# Designing a minibinder for CheY

The target is the chemotaxis protein CheY from Azospirillaceae: MRVLLVDDDPDRAAVVRNSLRQMGAEIAAQIGLDADLRAAIARTTPDLIVVDLDCPYRDYLEDLMQINRENPRPIAMFVGEEDRALMAQGVQAGVSVYAVDGLSPKLVRSIMETVLGHFHRFRQLNEELEKSRTALSDRKQVDRAKGLLMTHRGLSEEEAYRYLRKLAMDQNKRLAEIAETVIAMADLLKR

The starting minibinder is: MSTEEQLRLLQYFGERFNEFMLKLSSINEEAAEDFLEEYNKLISSGNIDREKVEELFERIEKALQ

The predicted pose of the binder on its target:
């Protein structure tokens, strides 16, 4: 597991670093507030972003939220107890916010594992949904292409399917890609 | 339960769970660790059991009182 750590005081960050290392995480980079966050994310491709800031700027949180909306990654934010208003701001960005002074390294680890687990489950379900939608779309395209070949070329369903498969093999393309071409050509000819 | 329904449940429970996260420092650490572990188990695989997650949140809310 690769972690991007954002902190403004390396000595204060030691508790978080030790907890991350005890759970087997690799700290891919540790950056301060003056670093380009977007560039650091692109360079390190982290699985988890940990923000350990004593007094974060509102503008910094807004930039983090913007970046997270564009390419969502789990974020854990640890702030001091007196920064409760900032804690409320972080919740809506999908940031898990938490006060460091009251908790042990073990609980910090449990929080990070849960944030990561929740985000992995979210990505898993989204990927399953996208695969299901793509598979349905592909099936509909192949069925439509078969119907066009049966109607306009006088092929049986079996013959139409074999024709599409042969074109796909000959052109080293997916069956759905060939079906799209057949549909597009049929639509063009009807004009 | 459909994948789309599971995704909606995960998002709904995620929002409620984030509210709990803001209050973690107000409860016993061992209890907090147990709640976190139980939540993670309930959402990690299979169909999300709405009733079990609701029961967990009721226990969390009681612990926060």
């Amino acid at each position: 597991m690769r972690v991007l750590l954002v902190d403004d005081d390396p000595d204060r960050a030691a508790v978080v670093r030790n907890s991350l290392r005890q759970m087997g995480a690799e700290i891919a980079a540790q950056i301060g507030l003056d670093a380009d966050l977007r560039a650091a994310i692109a360079r390190t491709t982290p699985d988890l972003i940990v923000v350990d800031l004593d007094c974060p700027y509102r503008d910094y949180l807004e930039d983090l939220m913007q970046i997270n909306r564009e390419n969502p990654r789990p974020i854990a934010m640890f702030v001091g107890e007196e920064d409760r208003a900032l804690m409320a701001q972080g919740v809506q960005a999908g940031v898990s916010v938490y006060a460091v002074d009251g908790l042990s390294p073990k609980l910090v680890r449990s929080i990070m594992e849960t944030v990561l687990g929740h985000f992995h489950r979210f990505r898993q379900l989204n990927e399953e949904l996208e695969k299901s939608r793509t598979a349905l779309s592909d099936r509909k395209q192949v069925d439509r292409a078969k119907g066009l070949l049966m109607t306009h070329r006088g092929l049986s369903e079996e013959e139409a399917y074999r024709y599409l498969r042969k074109l796909a093999m000959d052109q080293n393309k997916r069956l759905a890609e060939i079906a799209e071409t057949v549909i597009a050509m049929a639509d063009l000819l009807k004009r | 339960m459909s994948t789309e329904e599971q995704l909606r449940l995960l998002q709904y429970f995620g929002e409620r769970f984030n509210e709990f996260m803001l209050k973690l420092s107000s409860i016993n650490e061992e209890a907090a660790e147990d709640f976190l572990e139980e939540y993670n188990k309930l959402i990690s695989s299979g169909n999300i059991d709405r009733e079990k997650v609701e029961e967990l949140f009721e226990r969390i809310e009681k612990a926060l009182q």

Every structure and binding outcome here is a computational prediction, and none comes from an experiment.

## The face around target Tyr98

If F17Q + L22S were built, would it bind better than the starting design? Most likely, the prediction says. Binder Phe17 only grazes target Thr114, whereas Gln17 packs against target Tyr98 and hydrogen-bonds to it. Ser22 keeps the contact Leu22 has with target Met87 and adds a hydrogen bond to the backbone of target Ala99. Binder Asn18 also bonds to Tyr98, so this face seems to welcome well-placed polar groups. Both changes carry forward, and this design becomes the current lead.

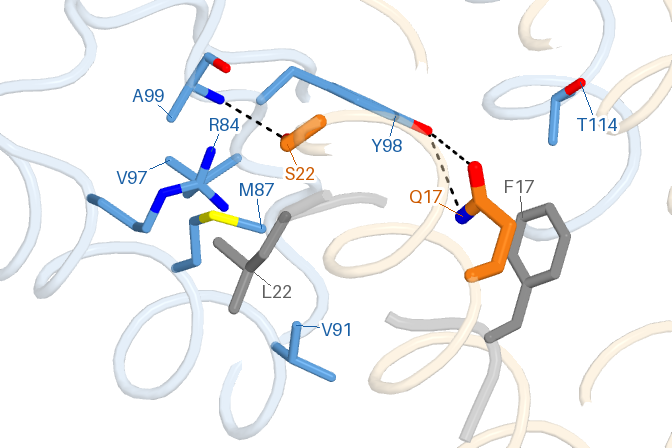
F17Q and L22S near target Met87, Tyr98 and Ala99, with old side chains gray, new ones orange and target residues blue. Throughout, dashed lines are the polar contacts of just the one model drawn; the text follows the consensus of the predictions, so the two can differ.

## The helix around target Phe122

Should we expect L7A + Y39F to boost binding? No, a steep decline is predicted. Binder Leu7 lies against target Phe122, Leu125 and Asn126, but the short Ala7 reaches only Leu125. Without the hydroxyl of Tyr39, binder Phe39 loses both the hydrogen bond and the packing with target His118. The salt bridge from binder Glu4 to target Arg133 also goes. Either change could be responsible.

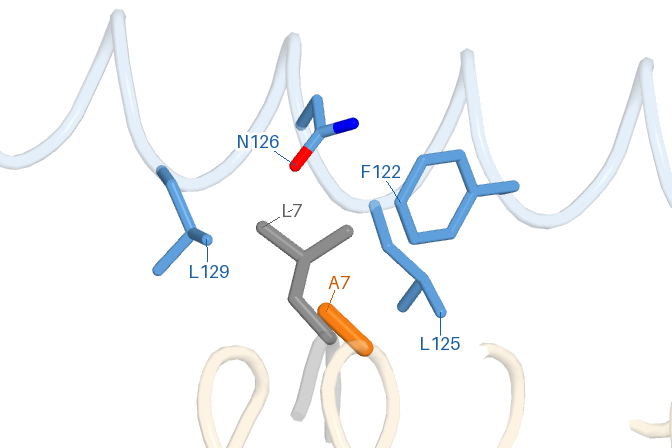
L7A beside target Phe122, Leu125 and Asn126.

Which ranks as the stronger binder, L10V + E29G or the current lead? The lead, by prediction. Binder Leu10 packs against target His118, Arg121 and Phe122, and its backbone hydrogen-bonds to His118. The shorter Val10 touches only Arg121. Gly29 has no side chain to replace Glu29's bond to target Ser104 or its packing on Leu107, so two separate patches thin out.

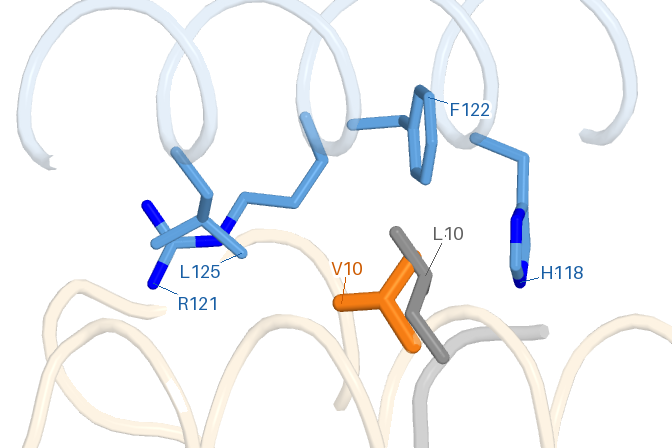
L10V beside target His118, Arg121 and Phe122.

Could L7N + I43P cost the binder some of its grip? Yes, the predicted grip loosens greatly. No reliable bound arrangement emerges, so any explanation is inference. Asn7 brings a polar amide to the greasy patch at target Phe122 and Leu125. Proline may distort the binder's second helix where Ile43 meets target His118 and Arg121.

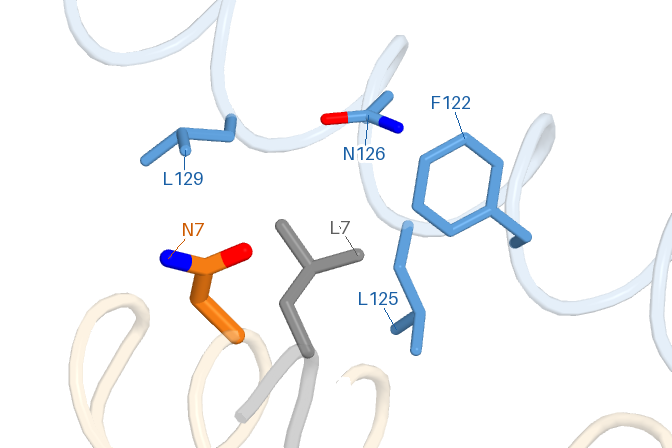
L7N, laid onto the earlier design's pose, near target Phe122 and Leu125.

Which binds more tightly, L10K + I43L or the current lead? The lead is predicted to, by a wide margin. The variant again cannot be placed with confidence. Binder Lys10 would put a positive charge near target Arg121, a plausible source of repulsion. Leu43 stays hydrophobic but branches differently from isoleucine, and its effect cannot be separated.

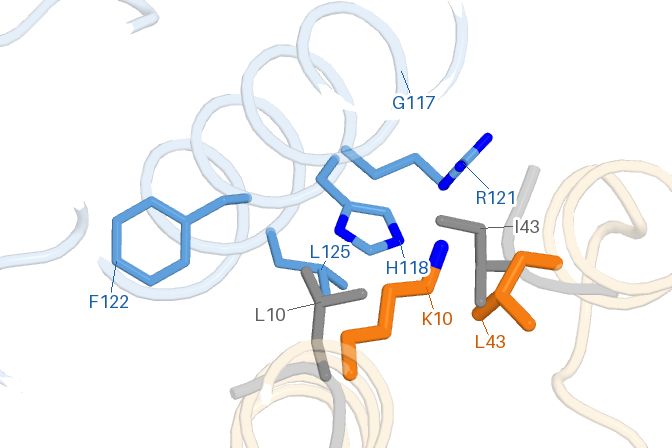
L10K and I43L near target His118, Arg121 and Phe122.

When deciding what to keep, should we expect L7T + L10R to bind worse than the current lead? Yes, far worse in the prediction, with no trustworthy pose to inspect. Both binder leucines that cover target Phe122 are gone, one for a small polar residue and one for a charged one. That probably strips away hydrophobic contact the patch needs.

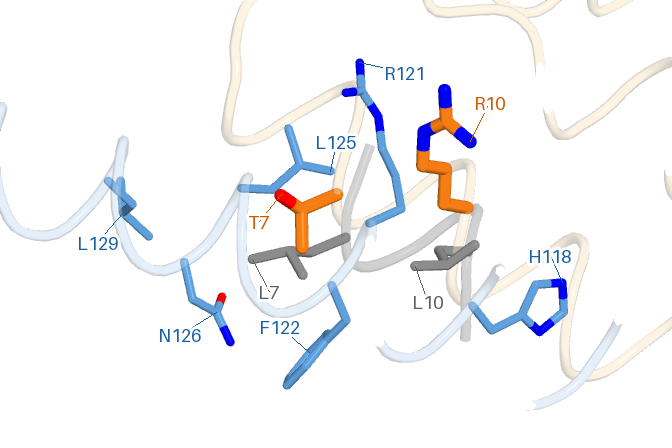
L7T and L10R near target Arg121, Phe122 and Leu125.

## From target Arg121 to the Leu107 patch

Would a Q6M + S25F variant beat the current lead? Probably not; it is predicted to fall far short. Binder Met6 still touches target Leu125 but gives up Gln6's hydrogen bond to Arg121. Binder Ser25 hardly meets the target, while Phe25 reaches target Val100, Leu103 and Leu107. However, binder Ser22 loses its hold on target Ala99, suggesting that the new ring displaces a useful neighbour.

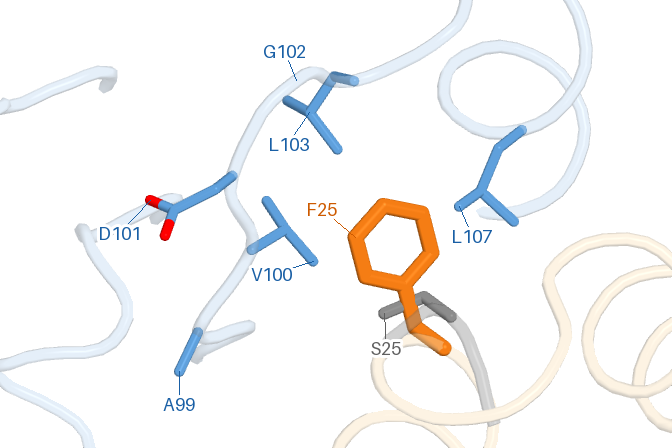
S25F among target Ala99, Val100, Leu103 and Leu107.

Is L10A + L36T likely to improve binding? No, expect a large drop in computed binding. Binder Ala10 keeps only target Phe122, losing His118 and Arg121. Binder Leu36 spans target Ser110, Ile111 and Thr114, whereas Thr36 reaches just Ser110. Smaller side chains apparently leave both sites underfilled.

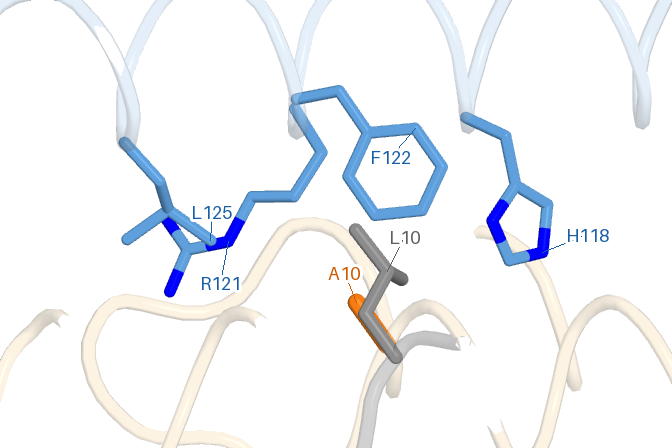
L10A facing target His118, Arg121 and Phe122.

How does L10Y + E33W rank against the current lead? The lead appears much stronger in the model. Binder Tyr10 reaches target Leu125 but loses Phe122 and the backbone bond to His118. Trp33 retains Glu33's packing on target Lys106 and Leu107 and adds a hydrogen bond to Ser110. Meanwhile, binder Ile43 comes away from target His118 and Arg121, so the large rings may disturb how the helices sit.

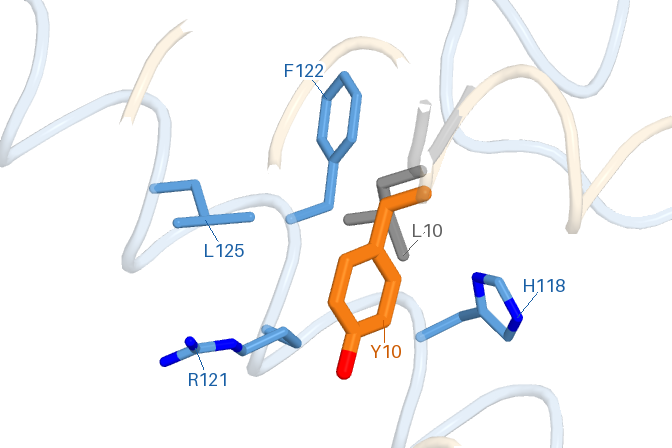
L10Y beside target His118, Arg121 and Leu125.

Might S26K + E33I weaken the binder's hold? No, the predicted hold tightens. Binder Ser26 merely brushes target Glu81, while Lys26 lies against target Asp101, whose negative charge should suit it. Ile33 keeps target Lys106 and Leu107 and adds Ser110, plausibly a better nonpolar fit than glutamate. Binder Glu15 also gains a hydrogen bond to target Gln92. The two changes enter the current lead together, with their separate shares unknown.

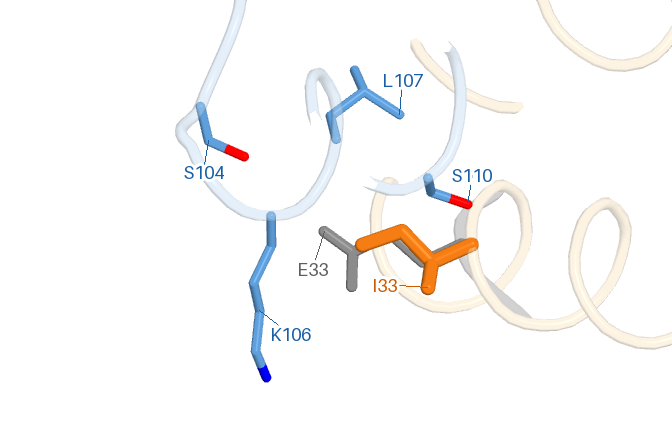
E33I beside target Lys106, Leu107 and Ser110.

## The middle of the interface and its edges

Between G14I + S22L and the current lead, which binds more tightly? The lead does, as modelled. Binder Ile14 packs on target Val91 and His118, which Gly14 scarcely touches, but binder Leu10 loses His118, perhaps crowded out. Restoring Leu22 exchanges the backbone bond to target Ala99 for packing on Met87. This agrees with the first round in favouring serine, although neither round changes it alone.

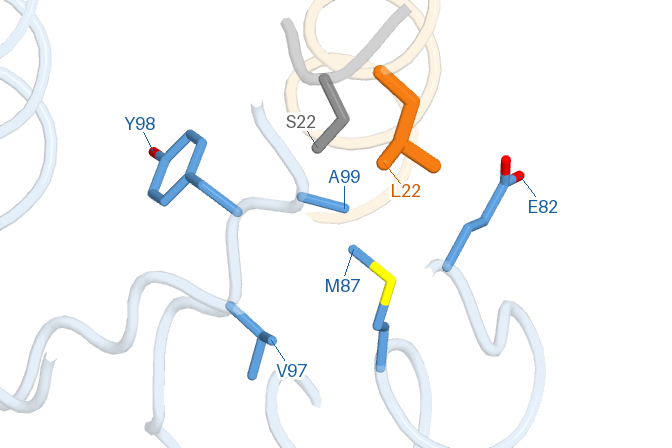
S22L near target Met87 and Ala99.

Should E30A + N40D be set aside as a weaker binder than the current lead? Yes, it is predicted to be weaker. Binder position 30 makes no lasting target contact with either residue. Binder Asn40 packs against and hydrogen-bonds to target Thr114, while Asp40 barely reaches it. Aspartate lacks the amide's hydrogen-bond donor and brings a negative charge near target Glu113, making it the likelier cause.

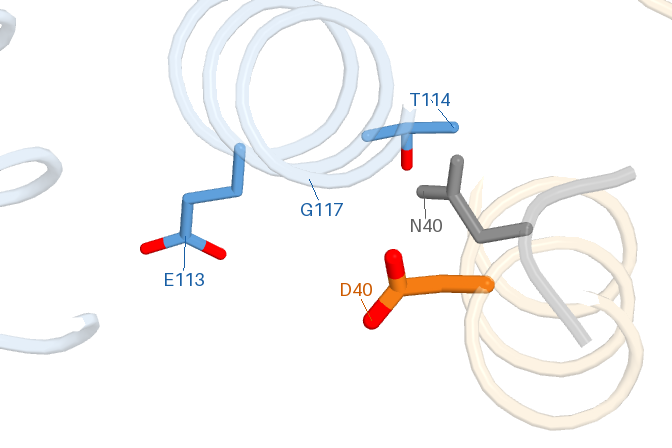
N40D near target Glu113, Thr114 and Gly117.

If E29M + S45A were made, would it outdo the current lead? Probably not; its predicted binding falls short. Binder Met29 keeps the packing on target Leu107 but loses Glu29's hydrogen bond to Ser104, and binder Ile33 slips off target Ser110. Ala45 gains a backbone bond to target Arg121, which Ser45 only skims, yet that apparently does not compensate.

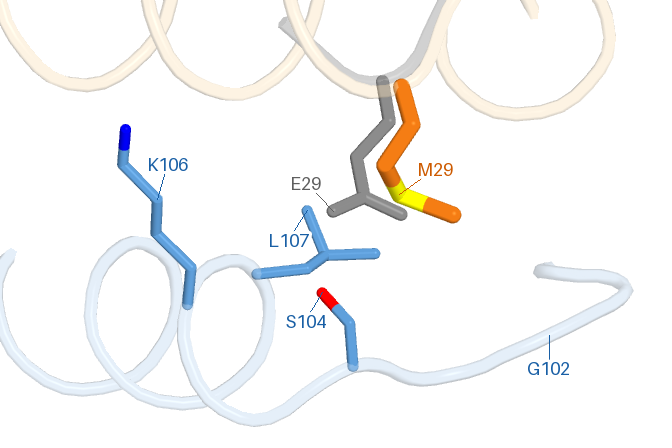
E29M near target Ser104 and Leu107.

## The target helix from Lys106 to Leu129

Can we expect a boost from Q6F + S44K? No, the prediction is a sharp decline. Binder Phe6 spreads over target His118, Arg121, Phe122 and Leu125 but lacks Gln6's hydrogen bond to Arg121. Lys44 makes no stable contact where Ser44 made little. The whole binder shifts, pulling its Leu7 off target Leu125 and Asn126, so the ring's extra contacts seem to come at the expense of the established fit.

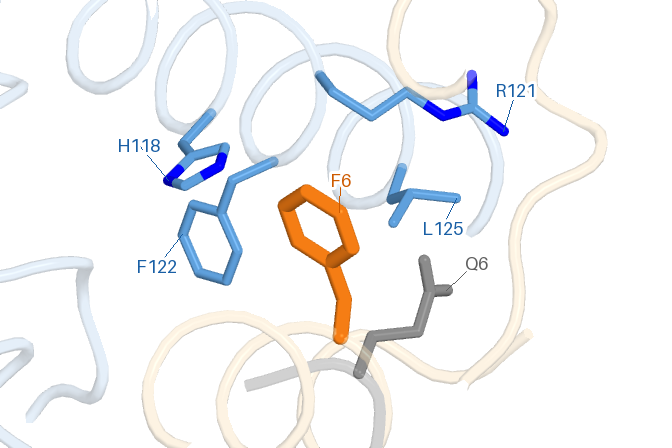
Q6F near target His118, Arg121, Phe122 and Leu125, with the old binder laid onto the new pose.

Ranked side by side, is L10F + N18R or the current lead stronger? The lead has the stronger predicted binding. Binder Phe10 keeps leucine's packing partners and adds target Leu125, but loses the backbone bond to His118. Arg18 still touches target Ser96 and Tyr98, while giving up Asn18's contact with Val91 and its bond to the Val97 backbone. Both replacements may be too bulky for their sites.

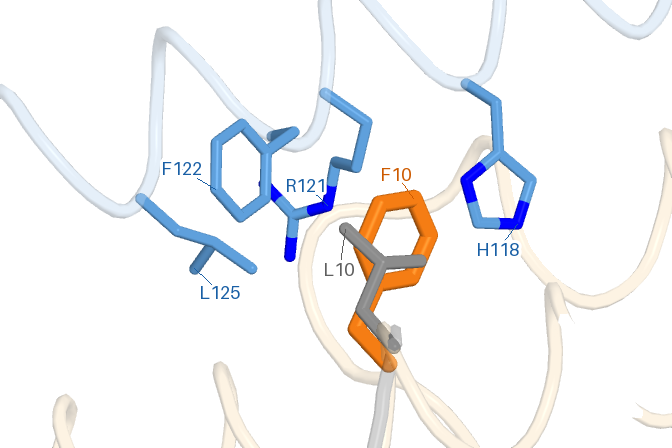
L10F beside target His118, Arg121, Phe122 and Leu125.

Could I33F + I43T loosen the binder's grip? Yes, the modelled grip slackens. Binder Phe33 touches target Lys106 and Ser110 but misses Leu107, which isoleucine reaches. The smaller, more polar Thr43 loses Ile43's contacts with target His118 and Arg121, and binder Tyr39 lets go of His118 too. The second helix seems less well seated at both positions.

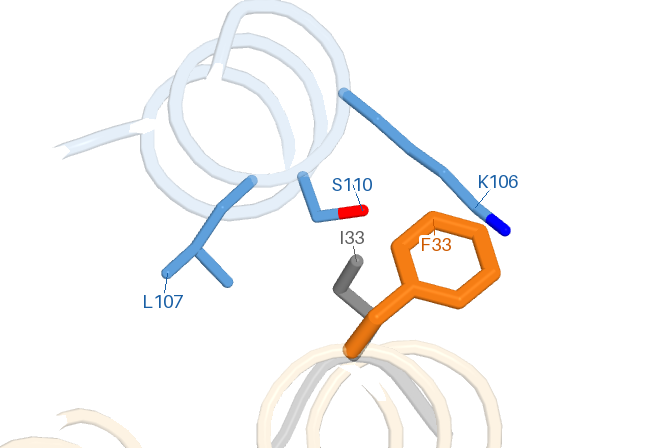
I33F near target Lys106, Leu107 and Ser110.

Comparing L10F + E29W with the current lead, which holds tighter? The lead is predicted to be far tighter. Binder Phe10 again adds target Leu125 and loses the backbone bond to His118. Trp29 rests on target Lys106, abandoning Glu29's partners Ser104 and Leu107. The larger drop than with L10F + N18R suggests that tryptophan fits poorly here, though L10F is never tested alone.

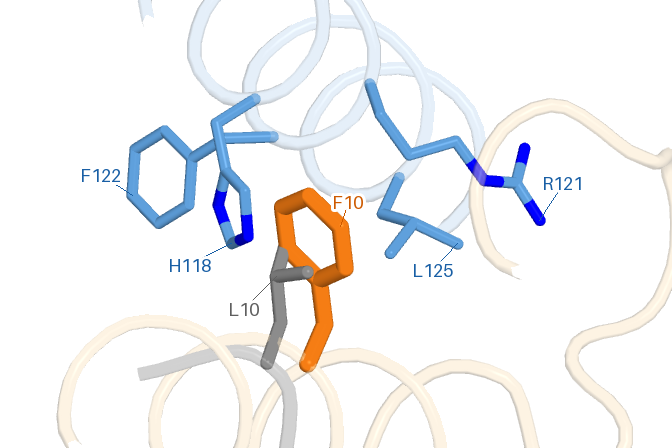
L10F against target His118, Arg121, Phe122 and Leu125.

## The surface between target Val91 and Ile111

In choosing what to keep, should we expect N18I + M21T to bind worse than the current lead? No, it is predicted to bind better. Binder Ile18 packs on target Val91, Ser96 and Tyr98, as Asn18 does, but loses the bond to the Val97 backbone. Thr21 keeps Met21's partners, target Tyr98 and Ile111, and binder Gln17 gains target Thr114. The contacts alone hardly explain the gain, though compact, branched side chains may fit this largely nonpolar surface more snugly. Both changes are kept.

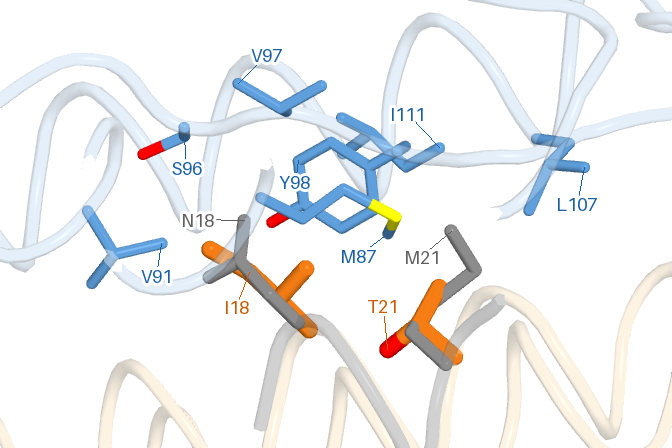
N18I and M21T near target Val91, Ser96, Tyr98 and Ile111.

## What CheY wants from a binder

The best design carries F17Q + N18I + M21T + L22S + S26K + E33I. It is predicted to bind far better than the starting design, with a confidently modelled interface.

Its sequence is: MSTEEQLRLLQYFGERQIEFTSKLSKINEEAAIDFLEEYNKLISSGNIDREKVEELFERIEKALQ

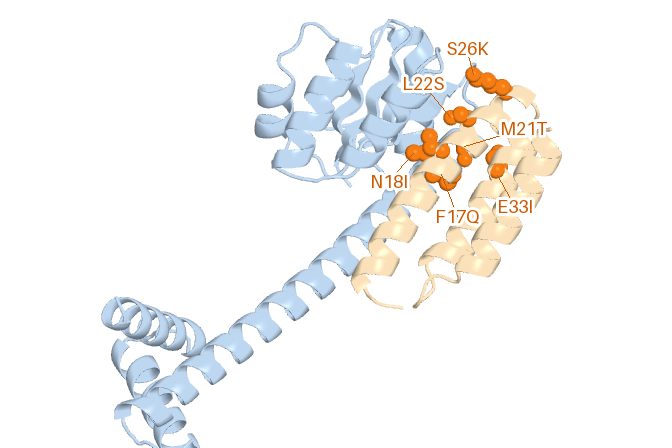
The final complex, with the target pale blue, the binder pale orange and side chains that differ from the start as orange spheres.

Because the changes come in pairs, preferences at single positions remain inferences. The predictions favour leucines at binder positions 7 and 10, covering the target helix around Phe122. Every variant replacing either one fares worse, whether the substitute is smaller, polar, charged or aromatic. They also favour medium-sized aliphatic residues along the second helix: Ile33 against target Leu107, Leu36 against target Ile111, and Ile43, although its contacts are not evident in the final model.

Around target Tyr98, the favoured binder combination is Gln17 to hydrogen-bond, compact Ile18 and Thr21 to pack, and small Ser22 to reach the target's Ala99 backbone. Binder Lys26 appears to suit target Asp101. The other polar links worth preserving run from binder to target: Glu4 to Arg133, Gln6 to Arg121, Glu15 to Gln92, Glu29 to Ser104, Tyr39 to His118 and Asn40 to Thr114.

The predictions argue against positive charge at binder position 10, aspartate at 40, proline at 43, and added bulk at 14. They also disfavour aromatic rings at 6, 10, 25, 29 and 33, where any new contacts come with the loss of existing ones.